# Nanobody replacements against a YlxR domain-containing protein

The target is a YlxR domain-containing protein from Microbacteriaceae.

Target sequence: MVAVRTCIGSRRRAPRSCLLRVVALGEDRVVADPKAVMPGRGAWLTPTVEAYELAVKRKAFRRALRLEREPDTSAVLDHLRSLPDVGPNHAAQDVAEERPDTTEQAERLMDN

Starting nanobody, the first reference, numbered sequentially: QVQLQESGGGLVQPGGSLRLSCAASGSTSEGYSMGWYRQAPGKQRELVAAIIIDGTTYYADSVKGRFTISRDNAKNTVYLQMNSLKPEDTAVYYCTALDPDDDDQYWGQGTQVTVSS

Co-folded model of the target and the binder:
Amino acid sequence: MVAVRTCIGSRRRAPRSCLLRVVALGEDRVVADPKAVMPGRGAWLTPTVEAYELAVKRKAFRRALRLEREPDTSAVLDHLRSLPDVGPNHAAQDVAEERPDTTEQAERLMDN
Amino acid sequence: QVQLQESGGGLVQPGGSLRLSCAASGSTSEGYSMGWYRQAPGKQRELVAAIIIDGTTYYADSVKGRFTISRDNAKNTVYLQMNSLKPEDTAVYYCTALDPDDDDQYWGQGTQVTVSS
């Protein structure tokens, strides 16, 4: 059930659900497809500006989407910059791993 | 499994209109995003119009204002109304469908559109 894809920027593999799909629209524009609903050929990108910049530097959008010219990818960057910051538990390293000498492990009592 | 059947292609003069149809069988069109690609001789296949499962539409800049994609869920059919046709619209037009739940993509066999005087 877990589909895995390769990020065109970083070349790292990840579950499909962790990646941003991008799609060429016409011959010269790439758009973000965050719900993975656009029909046709797409490519996958780690949803970070860093991975985007690697993909631009390596001309990976053109190559992966089979385009003849370098596309306008600004819509992808705009989408990435609109993403909310992930909370600390996603950066998580909620490695509030037990420590023998400080044994209190409080559950998070605050809820949204 | 989904099968797609295109129709409506043909020869038309510049400035004319055609309406392409794509009938889907094997599932409801509400569960799929659908679109039209075209491939002119010697060029790569390009997405020209899409209608996603919530009804939102997308168009390539080269066809915006001239082409309209629409869906008739009762007939399980997607249409591409092509107006003000130009010689550069000459291509094989392919219907495609995407099941967003499992990333399965389906393609029709294509229908030829030729715009020539």

All structures and outcomes here are computed predictions, and none comes from an assay.

## T to S at position 96

This CDR3 replacement is predicted to be very harmful. T96 rests against target P39, whereas the candidate has no reliable placement on the target. Serine lacks threonine's methyl group, which may be needed to support the proline ring.

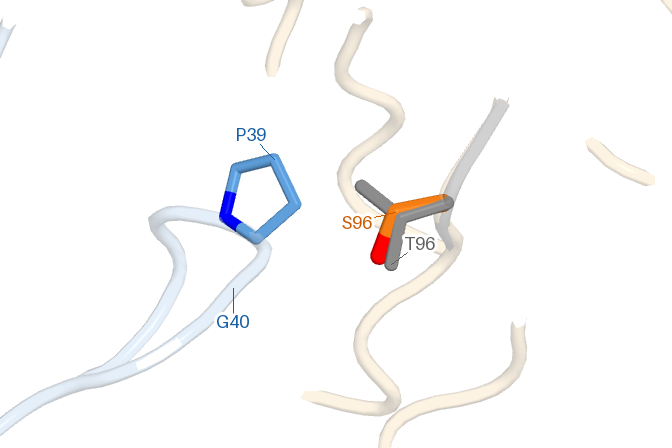
T to S at position 96, overlaid on the reference pose near target P39 and G40, with the old side chain gray, the new one orange and the target blue. Dashes in these pictures mark polar contacts in a single prediction; some don't hold up in repeat predictions, and the text doesn't count them.

## D to T at position 102

The change is predicted to be harmless, with no gain, and the reference stays. Neither residue at this CDR3 position holds a lasting target contact. Binder P100 loses its backbone hydrogen bond to target R16 at no apparent cost.

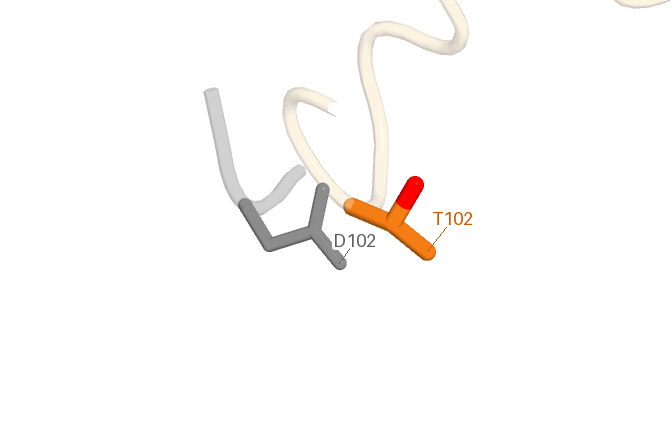
D to T at position 102, with no target residue close enough to draw.

## L to F at position 98, D to E at position 103

This CDR3 pair is expected to help and becomes the reference. Like leucine, F98 lies against target V37, M38 and P39, and E103 preserves the salt bridges to target R5 and R16. The larger ring may fill the hydrophobic patch better, or the longer acid may reach the arginines more easily; neither is tested alone.

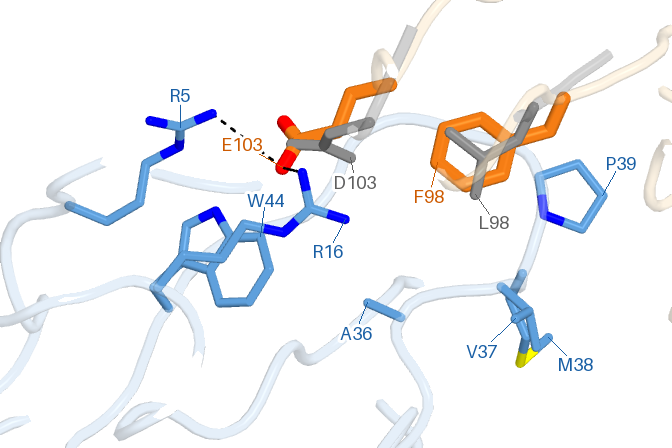
L to F at position 98 and D to E at position 103, with target R5, R16, A36 to P39 and W44.

## S to T at position 33, T to I at position 56, Y to L at position 58

The candidate is far inferior by the score, and the model cannot place it confidently. In the reference, S33 in CDR1 hydrogen-bonds to the backbone of target V37. In CDR2, Y58 contacts target M38, while T56 has no steady partner. Crowding at position 33 is one possible cause among the three changes.

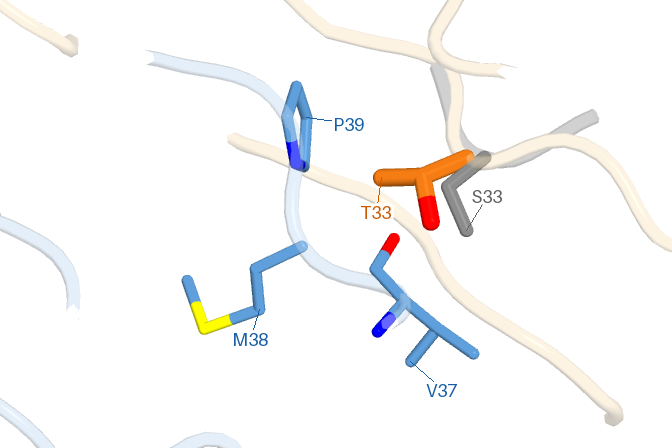
S to T at position 33, overlaid on the reference pose beside target V37, M38 and P39.

## I to L at position 52, F to Y at position 98, E to P at position 103

Together these are expected to hurt badly. No dependable pose remains, where previously I52 in CDR2 met target V37 and F98 covered target V37 to P39. Tyrosine brings a hydroxyl to that hydrophobic patch, and proline cannot form E103's salt bridges, so either could contribute.

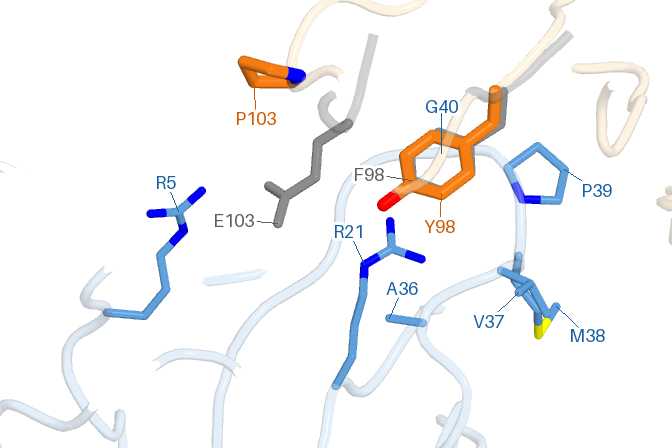
F to Y at position 98 and E to P at position 103, with target R5, R21 and A36 to G40.

## S to K at position 33, Y to L at position 58, Q to R at position 105

This combination is predicted to be very harmful, leaving the pose uncertain. It alters the binder's contacts with target V37 and M38, along with Q105 in CDR3, which touches target P39 and hydrogen-bonds to the backbone of target G40. Two long, positive side chains may fit poorly against an arginine-rich target.

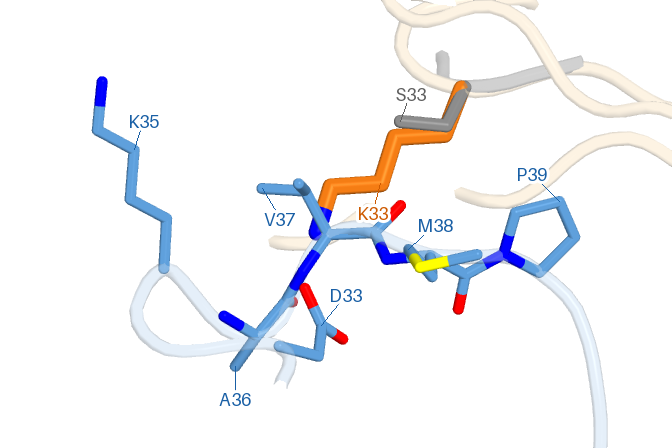
S to K at position 33, overlaid on the reference pose near target D33 and K35 to P39.

## D to E at position 101, Q to D at position 105

These CDR3 replacements are expected to hurt. Either acid at position 101 only grazes target R16, but D105 loses glutamine's contacts with target P39 and G40. Aspartate is shorter and has no side-chain amide to donate a hydrogen bond, making it the likelier cause.

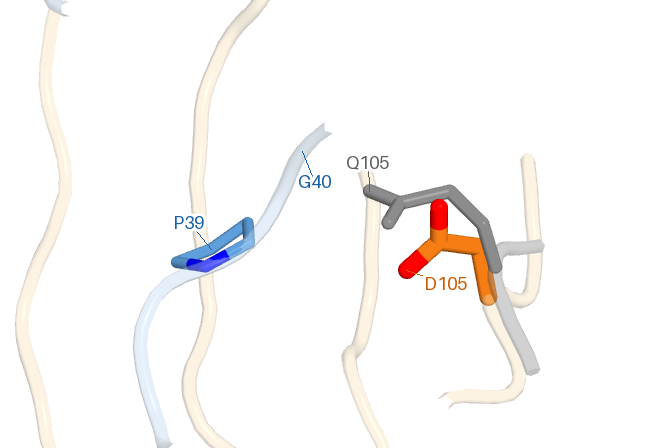
Q to D at position 105, near target P39 and G40.

## Y to D at position 106

By the score, this candidate is inferior. Neither residue steadily touches the target, so contacts offer no explanation. The tyrosine might support the shape of CDR3.

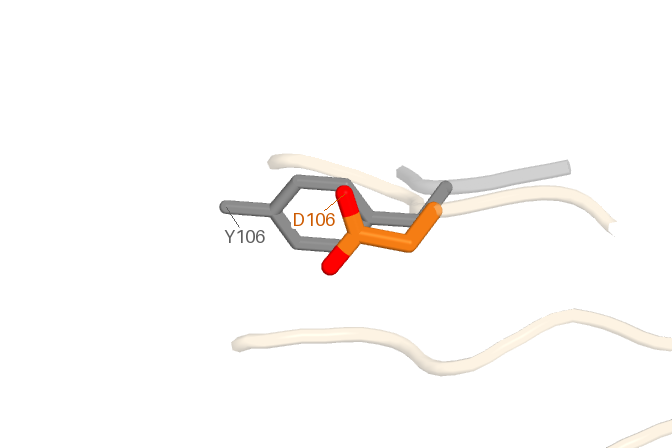
Y to D at position 106, with no target residue in drawing range.

## I to L at position 52

On its own, this replacement is predicted to be harmful. L52 keeps the contact with target V37 and adds M38, while binder Y58 gains target L25. The extra contacts do not account for the decline.

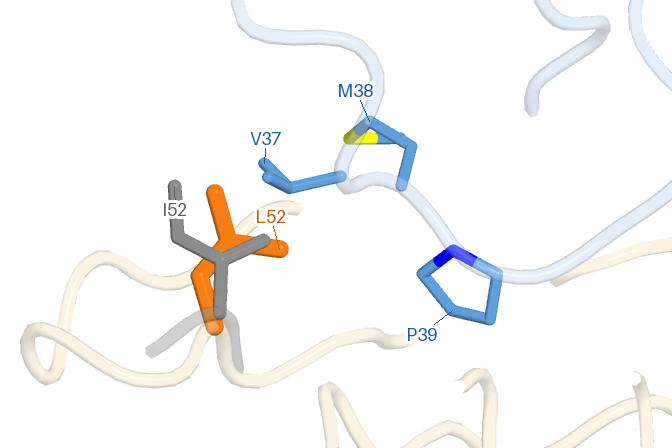
I to L at position 52, beside target V37, M38 and P39.

## M to I at position 34

This CDR1 replacement is predicted to be helpful and is carried forward. Both residues only brush target P39, but neighboring binder S33 now sits against it. The effect is probably indirect, perhaps through a shift in the loop.

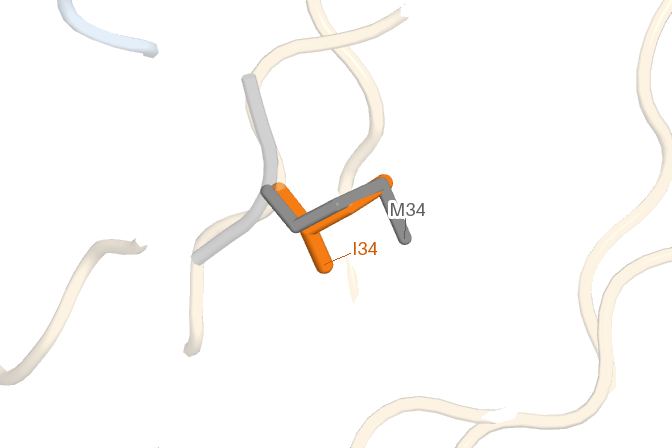
M to I at position 34, with no target residue near enough to show.

## S to G at position 33, D to L at position 101

The pair is expected to hurt. Glycine loses serine's hydrogen bond to target V37 and scarcely reaches target P39, while position 101 remains marginal to target R16. The missing hydroxyl is a plausible cause, and new contacts from binder Y37 and I52 do not compensate.

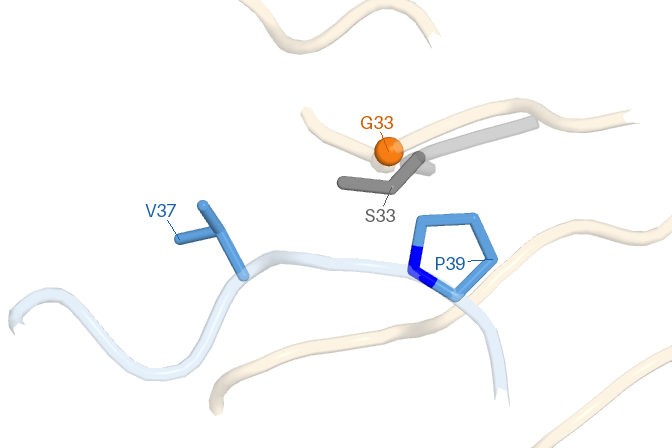
S to G at position 33, beside target V37 and P39.

## I to M at position 34, I to L at position 52, E to Y at position 103

The score rates this candidate far inferior. Y103 lies against target R16, A36 and W44 but gives up both salt bridges. L52 again adds target M38, and binder S33 loses its packing against target P39. Losing the charge probably matters, although the other two replacements are also unfavorable in the earlier comparisons.

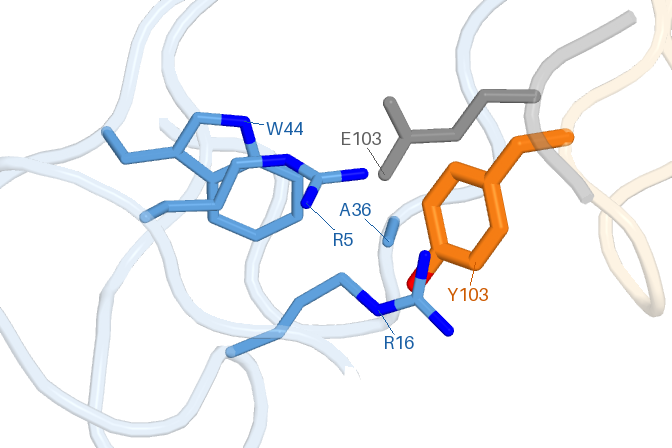
E to Y at position 103, among target R5, R16, A36 and W44.

## I to L at position 52, alongside I34

With I34 present, this replacement is again expected to hurt. Leucine touches target V37 and M38 where isoleucine touches only V37, so the contacts still give no clear reason.

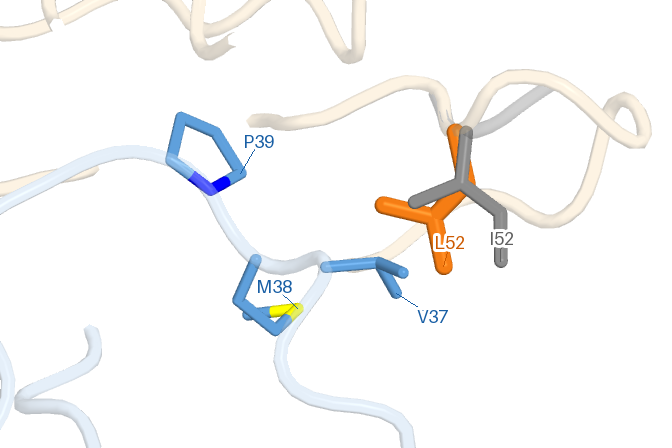
I to L at position 52, next to target V37, M38 and P39.

## I to M at position 34, I to L at position 52, Y to P at position 58

This candidate is far superior by the score and becomes the reference. P58 keeps tyrosine's contact with target M38, L52 spans target V37 and M38, and M34 remains peripheral. Binder D54 gains a salt bridge to target K35. In the framework, Y37 trades packing on target G40 for a hydrogen bond to its backbone, and Q44 gains one to the backbone of target E68.

Only P58 distinguishes this sequence from the first candidate with I to L at position 52 alone, so proline accounts for the gain in this background. Its compact, rigid ring may let CDR2 settle more snugly against the target.

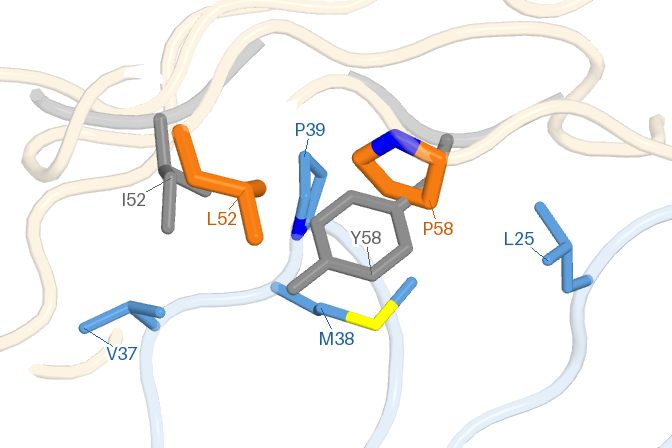
I to L at position 52 and Y to P at position 58, with target L25, V37, M38 and P39.

## D to R at position 101

Reversing this charge is predicted to be harmless but no improvement, so it is not kept. D101 only skims target R16, and arginine makes no lasting contact, consistent with a position outside the main interface.

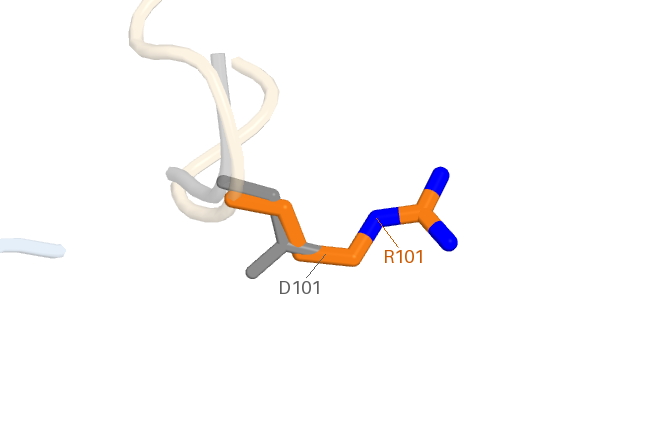
D to R at position 101, with no target residue close enough to appear.

## M to T at position 34, L to Y at position 52, P to D at position 100

These replacements are predicted to be very harmful, and no trustworthy pose emerges. In the reference, L52 and P100 both contact target V37, while M34 hardly reaches the target. A bulky tyrosine and a charged aspartate may both suit that valine poorly.

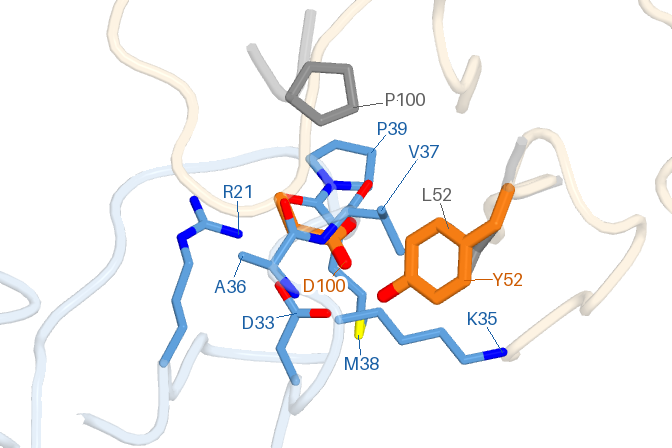
L to Y at position 52 and P to D at position 100, overlaid on the reference pose with target R21, D33 and K35 to P39.

## F to L at position 98, D to S at position 101

This candidate is inferior by the score. Leucine retains target V37 and P39 but loses the ring's contacts with target R21 and M38, and other contacts rearrange. S101 gives up only a faint touch on target R16, so the smaller side chain at position 98 is the likelier cause.

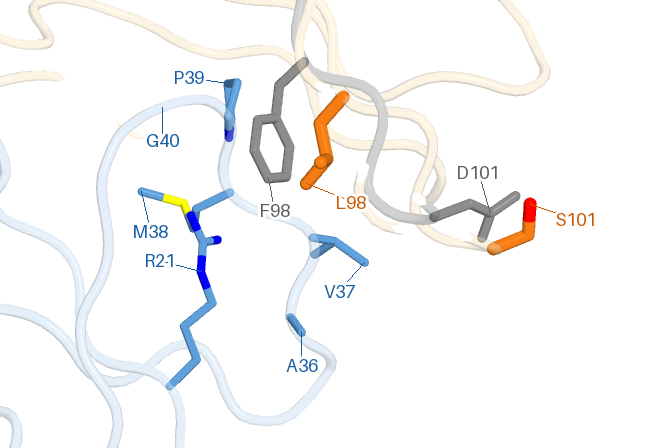
F to L at position 98 and D to S at position 101, with target R21 and A36 to G40.

## What the predictions favor

The best design differs from the start at L52, P58, F98 and E103. It is far superior by the score and has a confidently modelled interface.

Final sequence: QVQLQESGGGLVQPGGSLRLSCAASGSTSEGYSMGWYRQAPGKQRELVAAILIDGTTPYADSVKGRFTISRDNAKNTVYLQMNSLKPEDTAVYYCTAFDPDDEDQYWGQGTQVTVSS

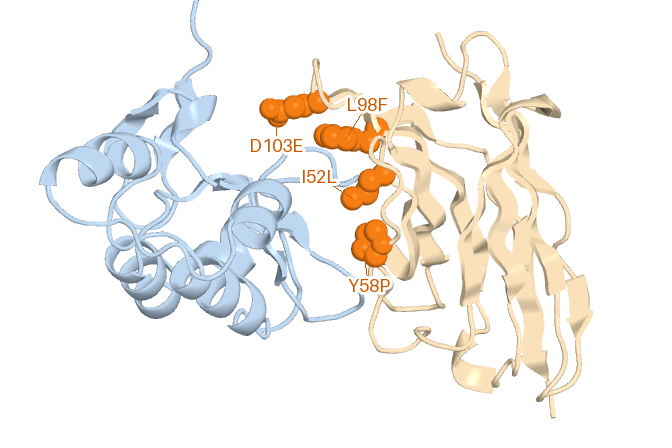
The final complex, with the target pale blue, the binder pale orange and side chains that differ from the start as orange spheres.

The predictions favor a close hydrophobic fit around the target's V37 to P39 loop, using binder F98, P100 and P58, with leucine at position 52 favored only alongside P58. They also favor threonine over serine at binder position 96. Binder S33, Y37 and Q105 supply neutral hydrogen-bonding groups for the backbone of target V37 and G40.

Around that core, binder acids meet positive target residues: E103 pairs with R5 and R16, D54 with K35, and D61 with R29. Binder K43, Q44, E46 and L47 add framework contacts, though no candidate tests them.

Binder positions 101 and 102 appear tolerant, but Y106 is worth keeping despite its lack of steady contact. The predictions argue against replacing S33 or Q105, removing the acid at position 103, or making position 98 smaller or more polar, although that evidence comes from combined replacements.